# Designing a minibinder for archaeal uridylate kinase

Target sequence: MITVLSVGGSLINKENGIDTEFLKGIAKILKADDRQFGIVTGGGWTARQTANSVRAKGGSEFEADEEAIKETWKNAKLLVDALRAAKINVYPKVAKDFTEAGNAAKPGKYKIVVMGGTIPGITTDTDSVLLAEKLGAKRLINISNVDAIYDSNPKTNPNARKFDRMTYDELIALANSSDKRTAGTNFVFDMLACKLAARSKIELFFIGGQEANVLNEIKNAIEGTRIKGTVVGEANYNQTPEASS

Starting binder: MSSVEKERRKIIRKMIDGLNDLAAPLSEIPLLYRGDGDFEDDVEKAEEIKDVIDASIERLYEMLE

All structures and binding outcomes here are computed predictions, not measurements.

## Around the target's D81 and R84

Q: If P30L were the only change to the starting binder, our first baseline, would binding remain the same?

A: Yes, predicted binding stays about the same, so the baseline stands. In binder helix 1, P30 rests against target D81, whereas leucine only grazes it. Elsewhere, binder E47 moves away from the like-charged D81, but binder K50 loses its salt bridge to it. These and other shifts may cancel out.

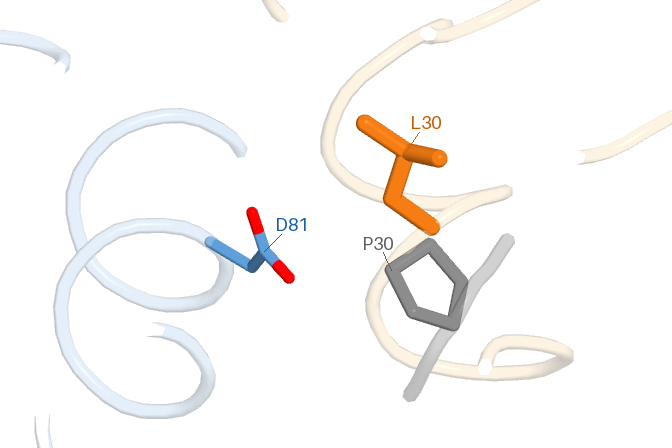
P30L beside target D81, with the old side chain in gray, the new one in orange and the target in blue. These views use one predicted model apiece and draw its polar contacts as dashes; some don't hold up in repeat predictions, and the text doesn't count them.

Q: How would binding shift if the binder took on D54Y?

A: It is predicted to weaken. D54, in binder helix 2, forms a salt bridge with target R84 and lies against target P92. The variant cannot be placed reliably on the target, but losing the charge that pairs with R84 is a plausible cause.

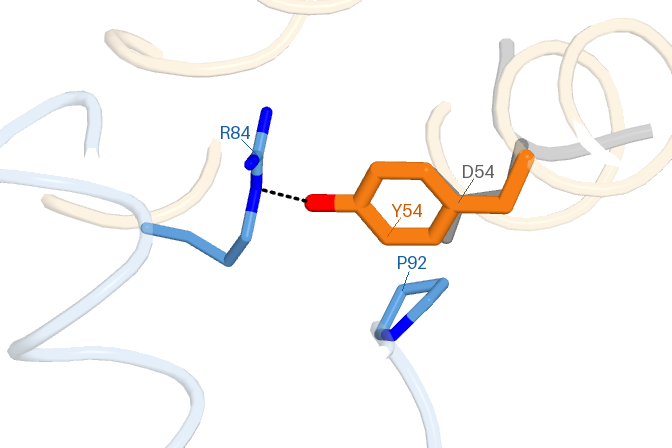
D54Y with target R84 and P92.

Q: Does N20V/K50L leave the binder's affinity intact?

A: No, predicted affinity actually rises greatly, and this becomes the baseline. In helix 1, N20 only brushes target R84 and N89, while valine settles against target K87 and N89. In helix 2, K50 bridges to target D81 but sits near the positive target K77; leucine trades these interactions for contact with R84. Nonpolar side chains may suit the carbon-rich stems of lysine and arginine, though neither substitution can be credited alone.

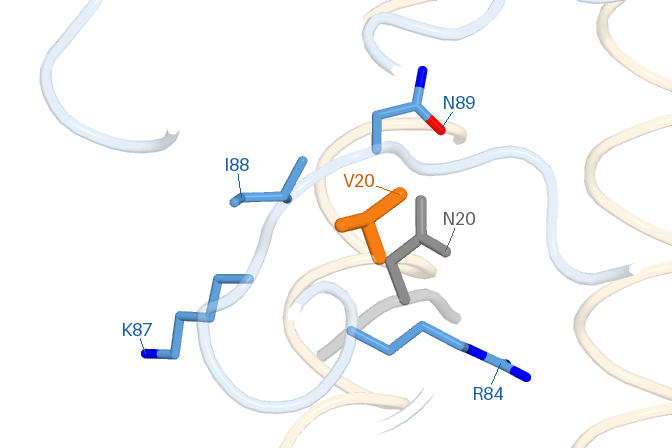
N20V with target R84, K87, I88 and N89.

## The binder's helices, in and beyond the contact face

Q: Is binding lost with D42V?

A: Yes, predicted binding declines sharply. Neither residue at this helix 2 position touches the target steadily. Elsewhere, binder P30 loses contact with target D81, and binder R34 with target K77. An indirect effect on binder shape is possible, but the contacts do not establish the cause.

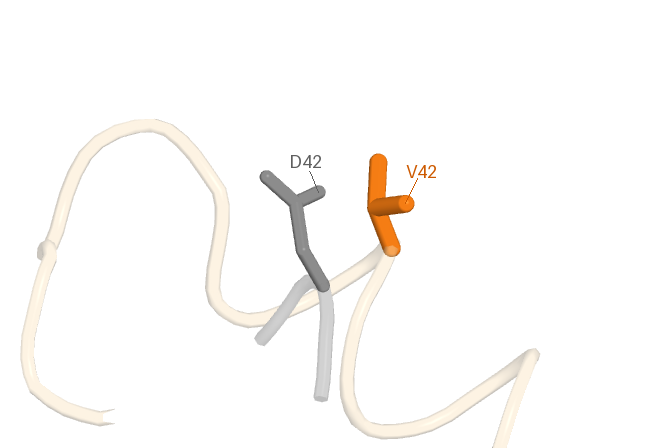
D42V, with the old binder laid onto the new pose and no target residue close enough to draw.

Q: Can you tell me whether A24I/Y61Q damages the interface?

A: Yes, modelled binding suffers badly. In helix 1, A24 nestles against target A85 and K87. In helix 2, Y61 hydrogen-bonds to target N89 and the backbone of target K109, and lies against K109 and its neighbor Y110. The variant has no dependable bound structure. Isoleucine may crowd a tight spot, or glutamine may lack the ring's reach and surface.

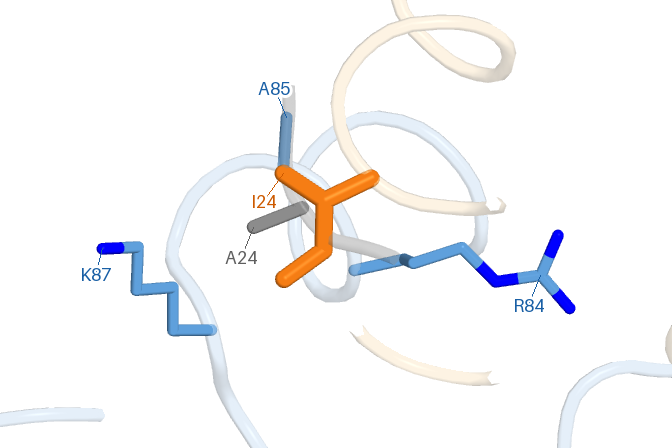
A24I with target R84, A85 and K87.

Q: Does K45M reduce affinity for the target?

A: No, computed affinity seems steady. Neither lysine nor methionine makes lasting target contact from this helix 2 position, which probably explains the tolerance. The baseline keeps K45.

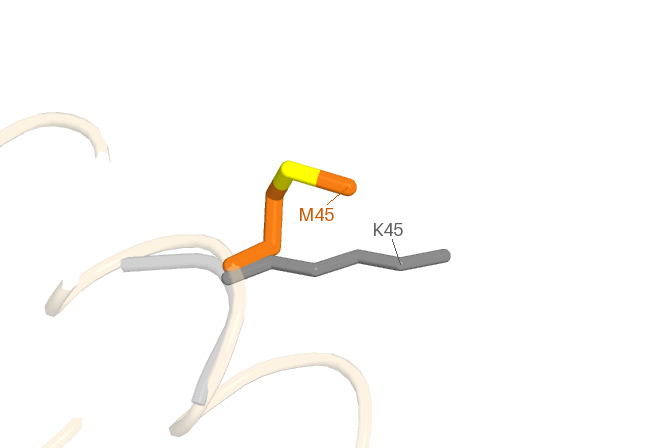
K45M, with no target residue near enough to show.

Q: If L31V/E58I were the only difference from the baseline, would binding remain the same?

A: No, it is predicted to decrease greatly. In helix 1, valine still touches target D81 and A82, as leucine does. In helix 2, E58 has a salt bridge to target K109 and a hydrogen bond to target Y110; isoleucine instead leans on target Y91, P92 and K93. Binder E65 picks up a bridge to K109, apparently without compensating. The lost polar contacts, the shorter side chain at 31, or both could be responsible.

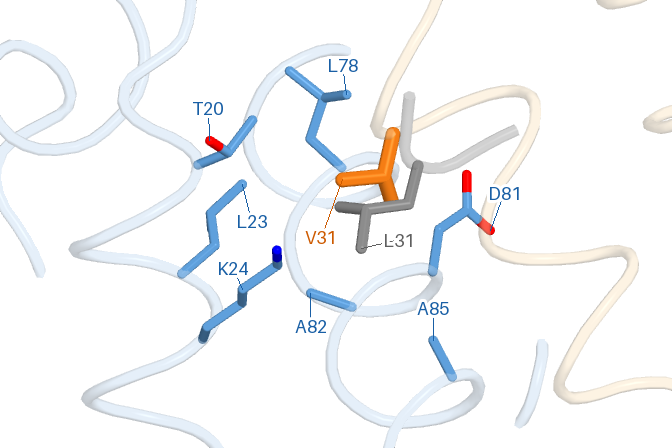
L31V among target residues including L78, D81, A82 and A85.

## The binder's loop and the target's K77–R84 stretch

Q: How would binding shift with R34K/L50A?

A: It is expected to weaken a great deal. R34, in the binder's loop, bridges to target D81 and touches target K77 despite their like charges, while binder L50 rests on target R84. Both replacements are shorter and might not reach these partners, but the variant's placement is too uncertain to say.

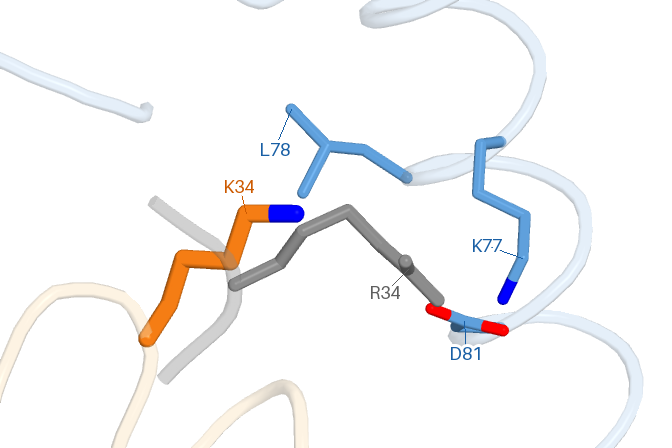
R34K with target K77, L78 and D81.

Q: Does L50E leave affinity intact?

A: No, predicted affinity drops steeply. Glutamate keeps leucine's contact with target R84 but brings a negative charge near target D81. Binder R34 also loses its bridge to D81 and its contact with target K77. Repulsion from D81 is a likely contributor.

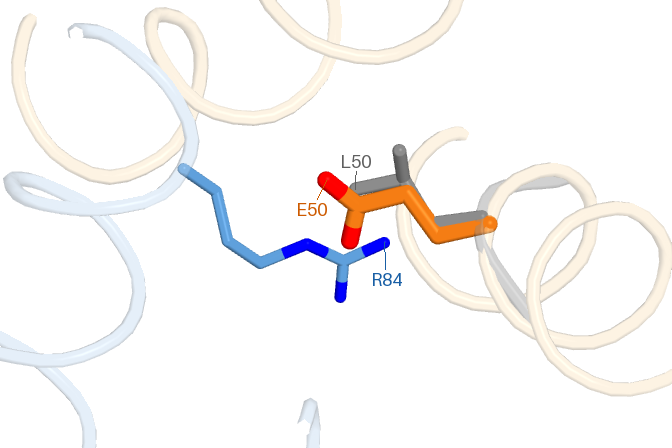
L50E beside target R84.

Q: Is binding lost with P30L on the N20V/K50L baseline?

A: No, predicted binding improves, and N20V/P30L/K50L becomes the baseline. Leucine, like proline, sits against target D81, and it generally suits a helix better. Binder E47 is no longer near D81, while binder L50 leaves target R84. Unlike in the first trial, there is no K50 salt bridge to forfeit, which may let the reduced repulsion pay off.

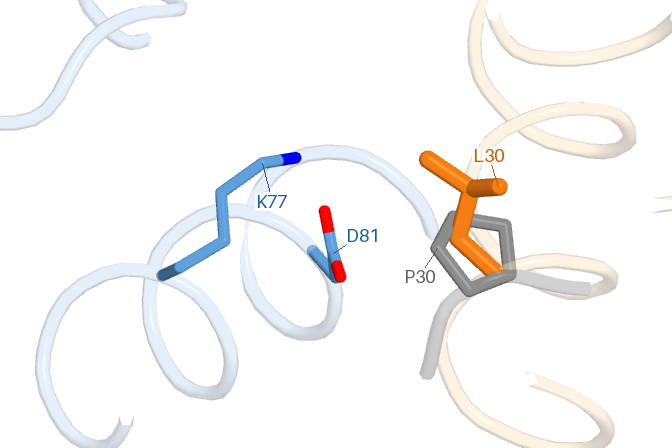
P30L with target K77 and D81.

Q: Can you tell me whether R34K alone damages the interface?

A: No, modelled binding holds, and the baseline keeps R34. Lysine stays near target K77 but lacks arginine's bridge to target D81, so that bridge seems dispensable here. This points toward L50A as the trouble in R34K/L50A, although the baselines differ.

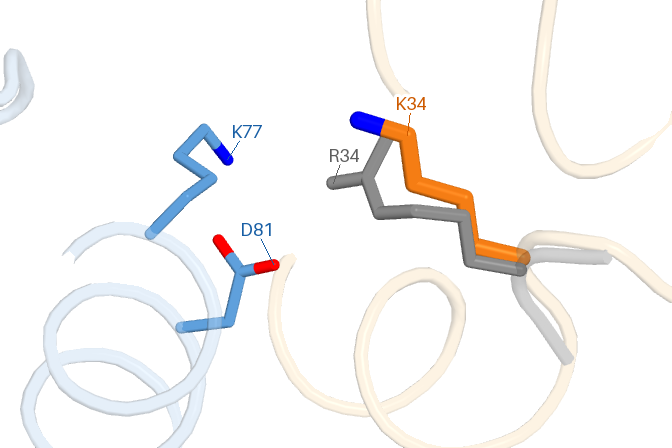
R34K with target K77 and D81.

## Side chains facing the target's D81–A85 turn

Q: Does L30Y/I53E reduce affinity for the target?

A: Yes, computed affinity seems to fall sharply. Tyrosine retains leucine's contact with target D81. In helix 2, I53 only skims target R84, and glutamate finds no stable partner. These contacts do not explain so large a decline; the ring's bulk or the new charge might disturb the binder itself.

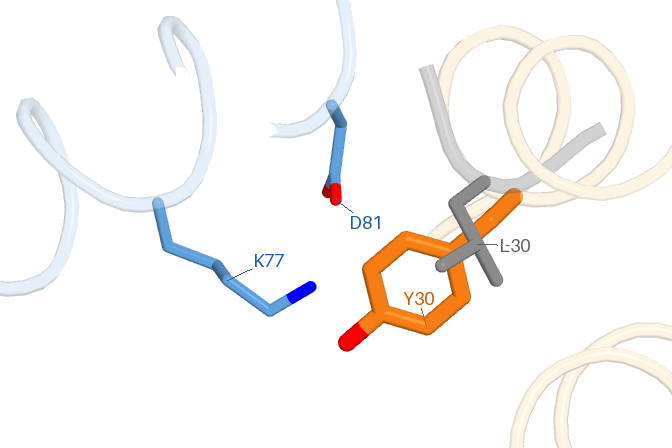
L30Y with target K77 and D81.

Q: If L31N were the only difference from the baseline, would binding remain the same?

A: No, predicted binding decreases greatly. L31 lies against target D81 and A82, whereas asparagine loses A82, and neighboring binder L30 comes away from D81. A short polar side chain seems a poor replacement for leucine's nonpolar surface.

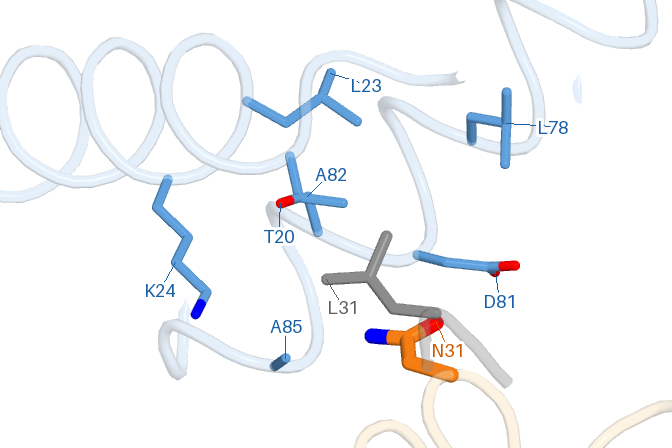
L31N among target residues including L78, D81, A82 and A85.

Q: How would binding shift if the binder took on S27W/L31W?

A: It is predicted to weaken severely. In helix 1, the small S27 fits against target D81, R84 and A85, and L31 against target D81 and A82. No trustworthy bound arrangement emerges for the variant. The bulky tryptophans may hold the helices apart, though their effects cannot be separated.

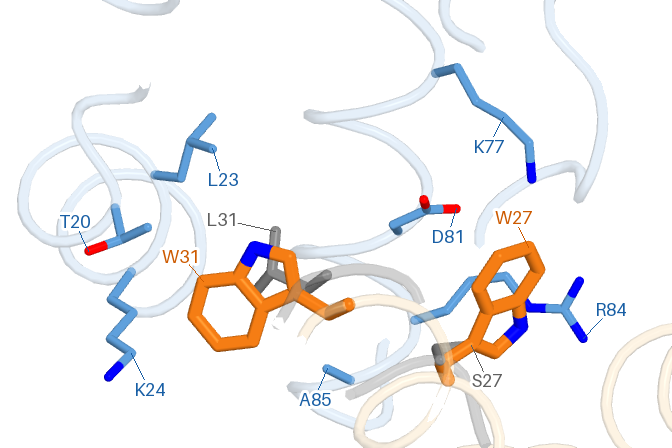
S27W/L31W among target residues including K77, D81, R84 and A85.

Q: Does L30A/D54N leave affinity intact?

A: No, predicted affinity falls far below the baseline. Alanine hardly reaches target D81, where leucine makes contact, and binder E47 again approaches that negative charge. Asparagine keeps D54's contact with target P92 but replaces its salt bridge to target R84 with a hydrogen bond. Either substitution could contribute.

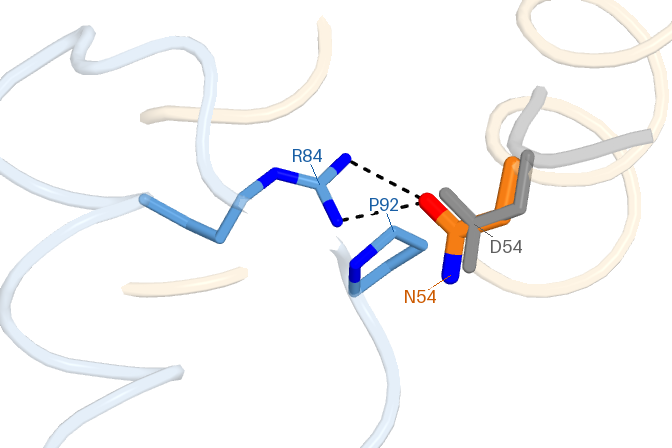
D54N with target R84 and P92.

## The whole interface

The best design carries N20V/P30L/K50L. It is predicted to bind far better than the start, with a confidently modelled interface.

Final binder: MSSVEKERRKIIRKMIDGLVDLAAPLSEILLLYRGDGDFEDDVEKAEEILDVIDASIERLYEMLE

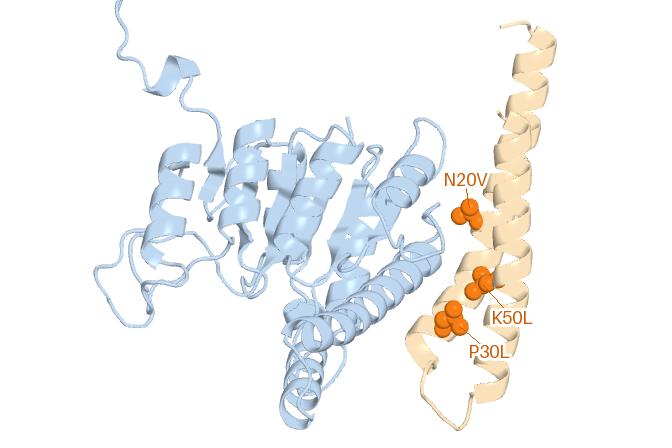
The final complex, with the target in pale blue, the binder in pale orange and the substituted side chains as orange spheres.

Along binder helix 1, the predictions favor compact, mostly nonpolar side chains: valine at 20 against target K87 and N89, small residues at 24 and 27 against target A85, and leucines at 30 and 31 against target D81, with L31 also reaching target A82.

Along helix 2, they favor acids at 54 and 58, paired with target R84 and K109 respectively, and tyrosine at 61 for hydrogen bonds and contact with target Y110. Leucine is the favored choice at 50, even without a steady target contact in the final model. Binder I57 also touches Y110, and binder R13 hydrogen-bonds to the backbone of target G108, though neither is tested. The preferences at 20, 24, 27, 58 and 61 are tentative because they come only from paired substitutions.

The predictions tolerate R34K and K45M. They argue against a short polar residue at 31, a negative charge at 50, tryptophans together at 27 and 31, and giving up the acid at 54. They also disfavor valine at 42, even though that position lies outside the contact face.